Nanobody design review: 4a-hydroxytetrahydrobiopterin dehydratase from Rhodotorula

Target sequence: MLAHVLSRQHGARVLSSVTQRMSSTSNAALRRQLASPESLEGLQQKGWIVASGPGEGTQKLTRDYKFPNFIEAWGFMSRVAIWAEKLNHHPEWSNVYNRVSIALTTHDEGNRLTALDVKMADRIEQLAGEQAS

Starting nanobody, numbered sequentially rather than by an antibody scheme: DVQLQASGGGSVQAGGSLRLSCVASQNIFDFLVMGWYRQVPGSQRERVALISRTATSYAGSVEGRFTISRDNAKNSIYLQMNNLKPEDSAVYYCRADDDGNYWGQGTQVTVSS

All structures and binding effects described here were computed, not measured in a laboratory.

Round 1 gave the binder serine in place of Asp30, phenylalanine in place of Ala55 and glutamine in place of Asp98. Predicted affinity fell far below that of the starting design, which remained the running best. Ala55, in CDR2, had rested against target Ile49, while Asp30 had grazed target Lys66 and Asp98 had formed a salt bridge with it. The variant could not be placed reliably, so crowding and lost charge pairing were only possible causes.

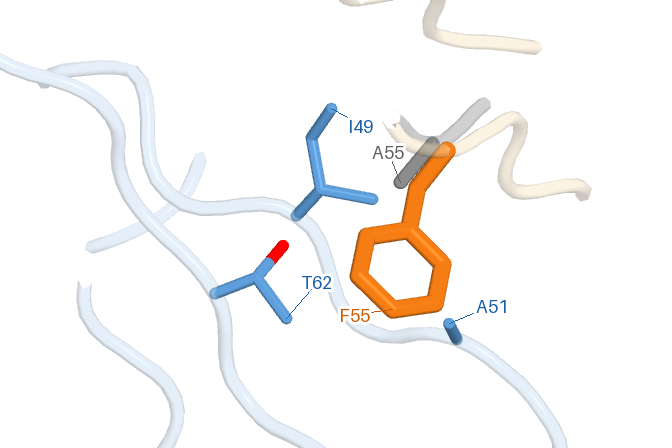
Phenylalanine in place of Ala55 near target Ile49, Ala51 and Thr62, with the old side chain gray, the new one orange and target residues blue. Throughout, dashed lines are the polar contacts of just the one model drawn; only those that persist from model to model count as bonds in the text.

Round 2 tried proline in place of Asp30, tyrosine in place of Leu32 and arginine in place of Ser57. All told, this variant was predicted to bind much more weakly. Leu32, in CDR1, had lain against target Asp64, Tyr65 and Lys66. A larger ring might not have fitted there, and proline restricts a loop's backbone, but no dependable structure emerged to test either idea.

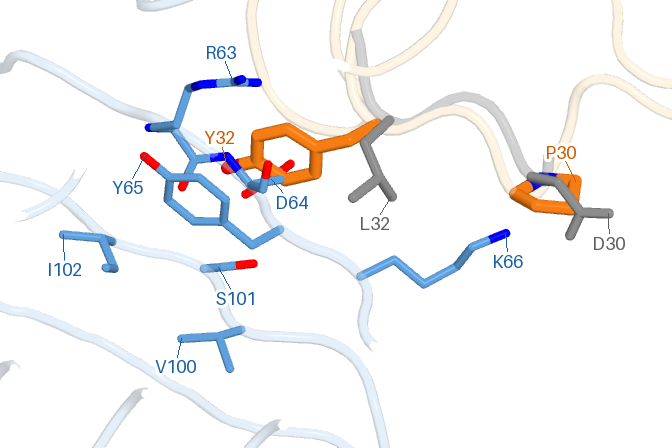
Tyr32 and Pro30, overlaid on the earlier pose, near target Asp64, Tyr65 and Lys66.

Round 3 combined tyrosine in place of Leu32, phenylalanine in place of Ile51 and lysine in place of Ala55. Introducing these lowered predicted binding sharply. The binding mode became uncertain. Binder Ile51 had only brushed target Ile49, whereas Leu32 and Ala55 had been in close contact with the target, where added bulk was plausibly harder to accommodate.

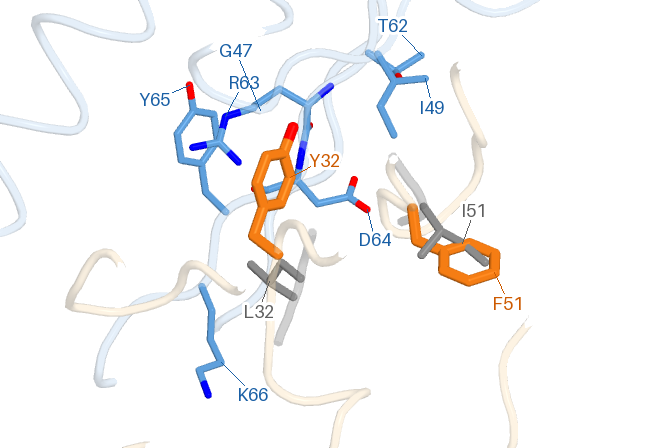
Tyr32 and Phe51, overlaid on the earlier pose, near target Ile49, Asp64 and Tyr65.

Round 4 used methionine in place of Ile51, leucine in place of Ser52 and tryptophan in place of Arg95. Swapped into the running best, they left predicted binding about the same and were not kept. Met51 stayed marginal, while Leu52 settled against target Thr62, Arg63 and Asp64. Trp95, in CDR3, leaned on target Gly47, replacing the arginine's hydrogen bond to the backbone of target Lys46. Binder Arg53 gained a salt bridge with target Asp64, but Ala55 lost its contact with target Ile49. Gains and losses may have cancelled.

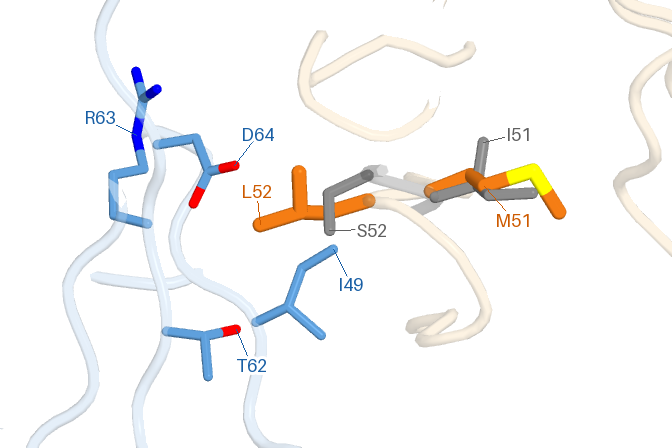
Leu52 and Met51 near target Ile49, Thr62, Arg63 and Asp64.

Round 5 brought phenylalanine in place of Ala55, valine in place of Ser57 and tyrosine in place of Asp98. For this variant, predicted binding deteriorated severely. No trustworthy arrangement was found. As in round 1, the binder had enlarged the alanine facing target Ile49 and removed the acid paired with target Lys66, so those effects remained entangled.

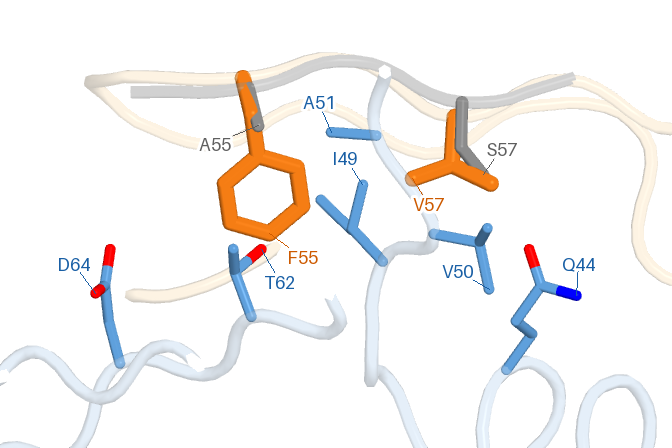
Phe55 and Val57, overlaid on the earlier pose, near target Ile49, Val50 and Thr62.

Round 6 tested leucine in place of Asp30, phenylalanine in place of Leu32 and valine in place of Ser57. The predicted outcome was a much less stable complex. Its geometry was unresolved. Phenylalanine lacks tyrosine's hydroxyl, so if binder position 32 contributed to this loss and the earlier ones, the ring's size or shape was the likelier problem.

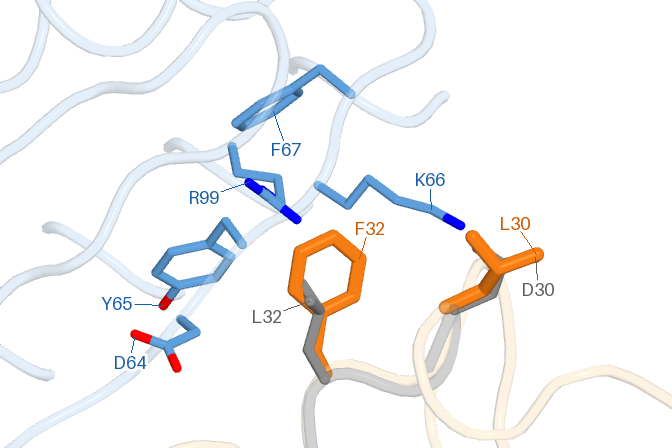
Phe32 and Leu30, overlaid on the earlier pose, near target Asp64, Tyr65 and Lys66.

Round 7 introduced aspartate in place of Ser52, threonine in place of Ser57 and serine in place of Arg95. Predicted affinity dropped steeply against the running best. The model could not settle on a complex. Binder Ser52 had sat near target Asp64, which might repel another acid, and a serine at 95 was probably too short to reach the target backbone as arginine had.

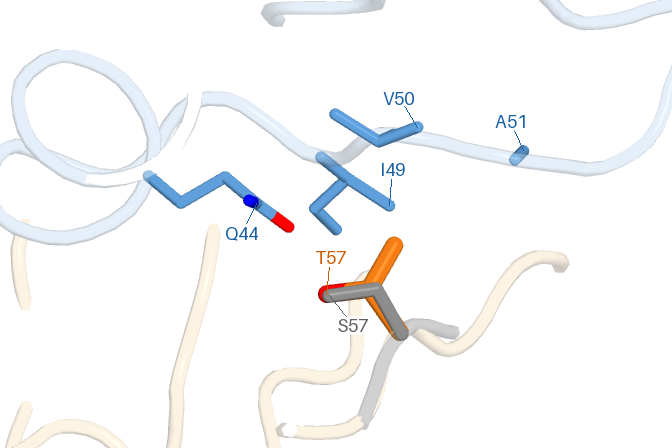
Threonine in place of Ser57, overlaid on the earlier pose, near target Gln44, Ile49 and Val50.

Round 8 put glutamate in place of Asp30, glutamine in place of Leu50 and lysine in place of Ser52. Altogether, the variant was expected to bind far more weakly. Binder Leu50 had covered target Gly47 and Ile49, a patch that offers a polar amide little. That explanation stayed tentative, since the new contacts could not be established.

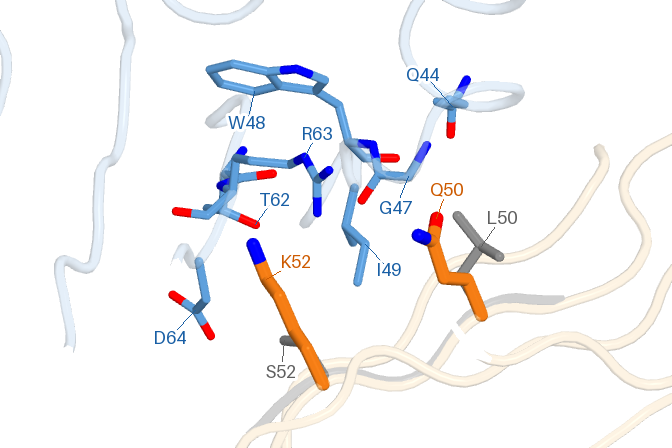
Gln50 and Lys52, overlaid on the earlier pose, near target Gly47, Ile49 and Asp64.

Round 9 tried tyrosine in place of Leu50, leucine in place of Arg53 and aspartate in place of Arg95. Introducing them greatly reduced predicted binding. Again no credible placement emerged. Binder Arg53 had hydrogen-bonded to target Ser101 and Arg95 to the backbone of target Lys46, and neither replacement side chain could act as a donor. The starting design remained the running best.

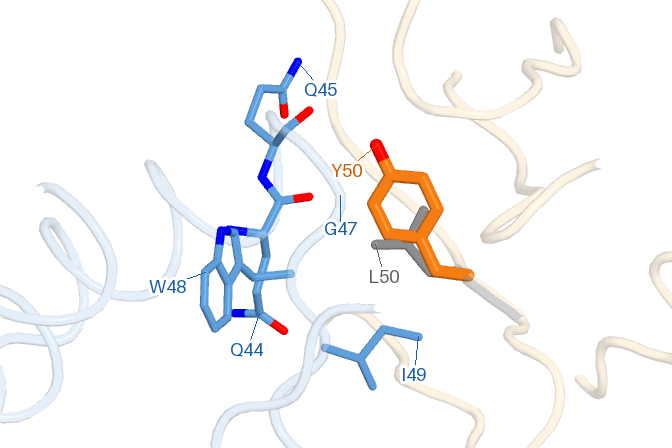
Tyrosine in place of Leu50, overlaid on the earlier pose, near target Gln44, Gly47 and Ile49.

Round 10 combined valine in place of Thr56, glycine in place of Ser57 and aspartate in place of Asn101. In the running best, these boosted predicted binding greatly, and all were carried forward. Val56 lightly touched the target strand from Ile49 to Ser52, a longer stretch than threonine had. Gly57 stayed near target Ile49 and Val50, and binder position 101 made no lasting contact before or after. Binder Ala55 gained contact with target Thr62, although framework residues Tyr37 and Arg45 lost their hydrogen bonds to target Gln45, and Leu50 left target Gly47. Glycine may have let CDR2 seat better, but the contacts did not explain so large a gain.

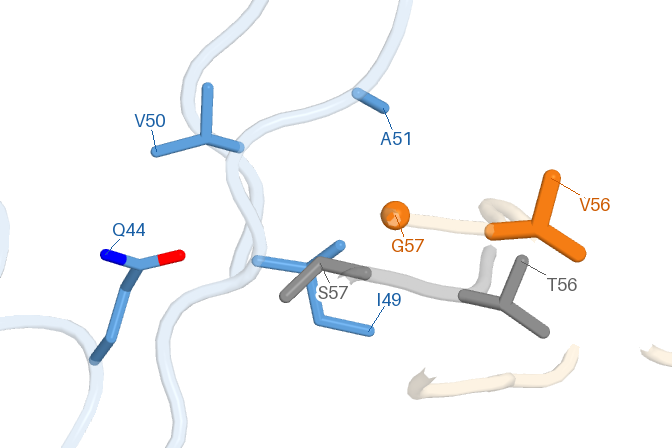
Val56 and Gly57 near target Gln44, Ile49, Val50 and Ala51.

Round 11 used glycine in place of Arg53, serine in place of Gly57 and arginine in place of Asp98. Binding was predicted to deteriorate greatly. Gly53 lost steady contact, while the restored Ser57 pressed against target Ile49. Arg98 lay against target Lys66, setting like charges together where there had been a salt bridge. Binder Asp30 picked up a bridge to that lysine, but Ala55 lost target Thr62, suggesting that CDR2 had shifted.

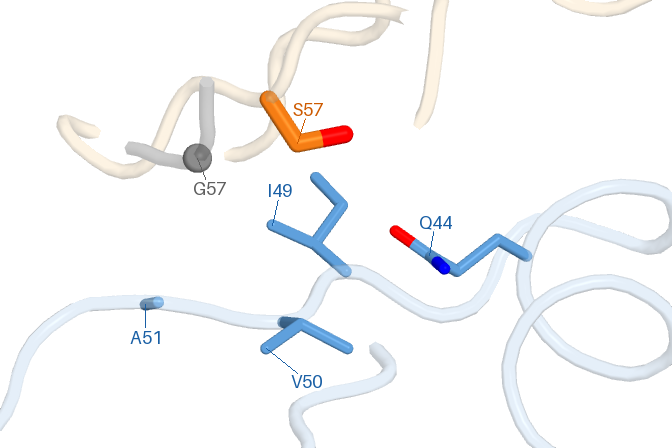
Serine in place of Gly57 near target Gln44, Ile49 and Val50.

Round 12 brought glutamate in place of Phe29, alanine in place of Arg53 and glycine in place of Asp98. The predicted outcome was a more stable complex, and this became the running best. Binder Arg53 had by now been lying against target Arg99; alanine removed that pairing of like charges and just reached target Asp64. Such relief may have helped, though it had not rescued round 11. Glu29, like phenylalanine, only skimmed target Arg99, and binder Val33 gained contact with target Gly47. Gly98 gave up the salt bridge to target Lys66, which was therefore dispensable in this design.

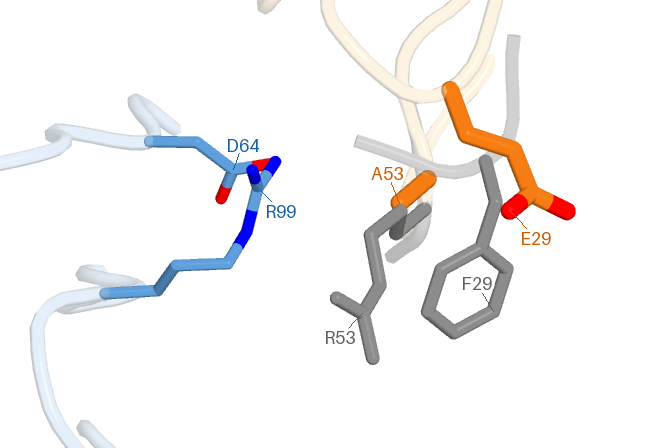
Ala53 and Glu29 near target Asp64 and Arg99.

Round 13 tested aspartate in place of Glu29, methionine in place of Leu50 and tryptophan in place of Gly57. Predicted affinity was greatly diminished versus the running best. Asp29 made a backbone hydrogen bond to target Arg99, and Met50 kept leucine's contact with target Ile49. Trp57 lay against target Gln44 and Val50 and hydrogen-bonded to the glutamine, while binder Arg47 lost its own bond to it. The large ring may have disturbed a more valuable framework interaction.

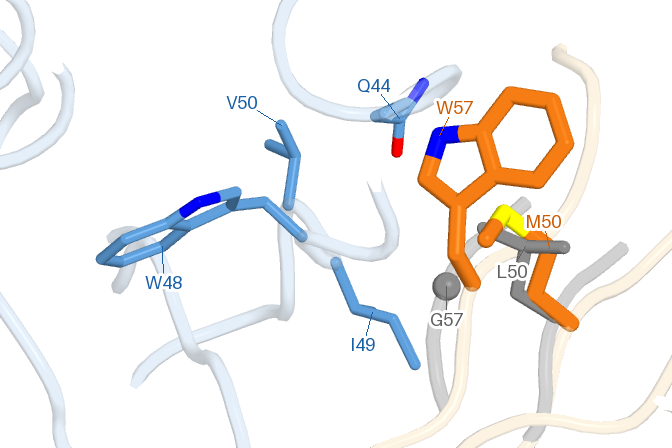
Met50 and Trp57 near target Gln44, Ile49 and Val50.

Round 14 put glycine in place of Val33, aspartate in place of Thr54 and leucine in place of Ala55. All told, the variant was modelled as a far weaker binder. It could not be positioned with any certainty. Binder Thr54 had hydrogen-bonded to target Asp64, which aspartate would tend to repel. Glycine also removed the side chain touching target Gly47, and leucine may have overfilled the space beside target Ile49 and Thr62.

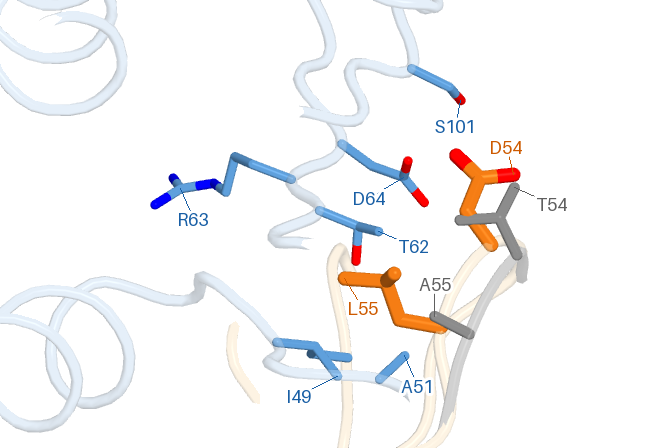
Leu55 and Asp54, overlaid on the earlier pose, near target Ile49, Thr62 and Asp64.

Round 15 tried aspartate in place of Glu29, threonine in place of Val56 and alanine in place of Gly57. Introducing these lowered predicted binding substantially. Asp29 again bonded through its backbone to target Arg99, and Thr56 and Ala57 touched the target strand only lightly. Binder Ala55 lost target Ile49, and Val33 moved from target Gly47 to Ile49. Even a methyl group at 57 may have unseated the loop, though the other mutations could equally have been responsible.

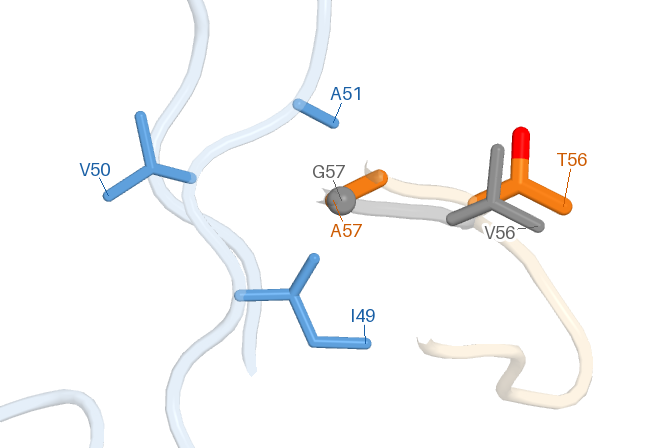
Thr56 and Ala57 near target Ile49, Val50 and Ala51.

Round 16 combined phenylalanine in place of Glu29, serine in place of Ala53 and leucine in place of Asp97. Swapped into the running best, they improved predicted binding and were kept. Ser53 turned a faint contact with target Asp64 into a hydrogen bond, as suits a small hydroxyl beside a carboxylate. The restored Phe29 stayed peripheral. Asp97 had by then only grazed target Lys46, and leucine lightly touched that residue and target Gly47. Binder Arg95 gained a hydrogen bond to the backbone of target Gln45. The new bonds plausibly explained the gain.

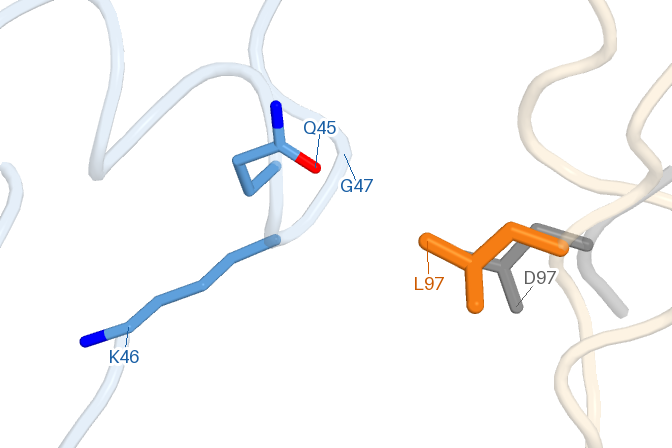
Leucine in place of Asp97 near target Gln45, Lys46 and Gly47.

Round 17 used tyrosine in place of Ile51, phenylalanine in place of Gly57 and glycine in place of Arg95. Predicted binding worsened drastically. No reliable complex was obtained. The binder had placed rings at positions that only skimmed target Ile49, perhaps distorting CDR2, and had removed the arginine bonded to target Gln45.

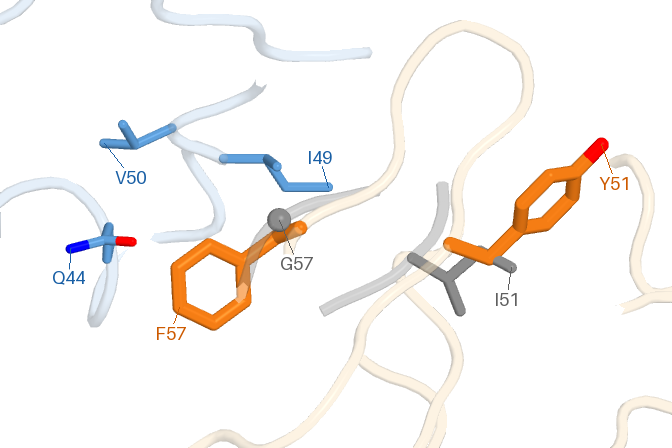
Phe57 and Tyr51, overlaid on the earlier pose, near target Gln44, Ile49 and Val50.

The best design overall came from round 16, with a confidently modelled interface and much stronger predicted binding than the start. It differed from the starting nanobody by Ser53, Val56, Gly57, Leu97, Gly98 and Asp101.

Final sequence: DVQLQASGGGSVQAGGSLRLSCVASQNIFDFLVMGWYRQVPGSQRERVALISSTAVGYAGSVEGRFTISRDNAKNSIYLQMNNLKPEDSAVYYCRALGDGDYWGQGTQVTVSS

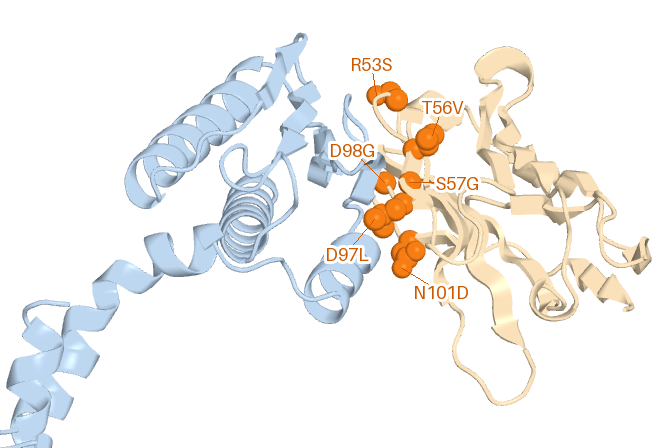
The whole final complex, with the target pale blue, the binder pale orange and side chains that differ from the start as orange spheres.

The predictions favored a compact CDR2 against the target's strands: binder Leu50 on target Ile49, a small Ala55 against target Ile49 and Thr62, and the hydroxyls of Ser53 and Thr54 bonded to target Asp64. Valine at binder position 56 and glycine at 57 belonged to every improved design. In CDR1, they favored aliphatic side chains, with Leu32 against target Asp64 and Tyr65 and Val33 on target Gly47. On the target's helix, framework Arg47 paired with Glu41 and bonded to Gln44, while binder Arg95 reached the backbone of Gln45. The starting salt bridges from binder positions 97 and 98 were not needed.

The predictions disfavored variants with rings at binder position 32, anything larger than alanine at 55, a side chain added back at 57, or short residues at 95. Acids near target Asp64 and positive charges near target Arg99 or Lys66 also looked unpromising. Because mutations always came in groups, these preferences remained inferences, and extra contacts alone did not ensure better predicted binding.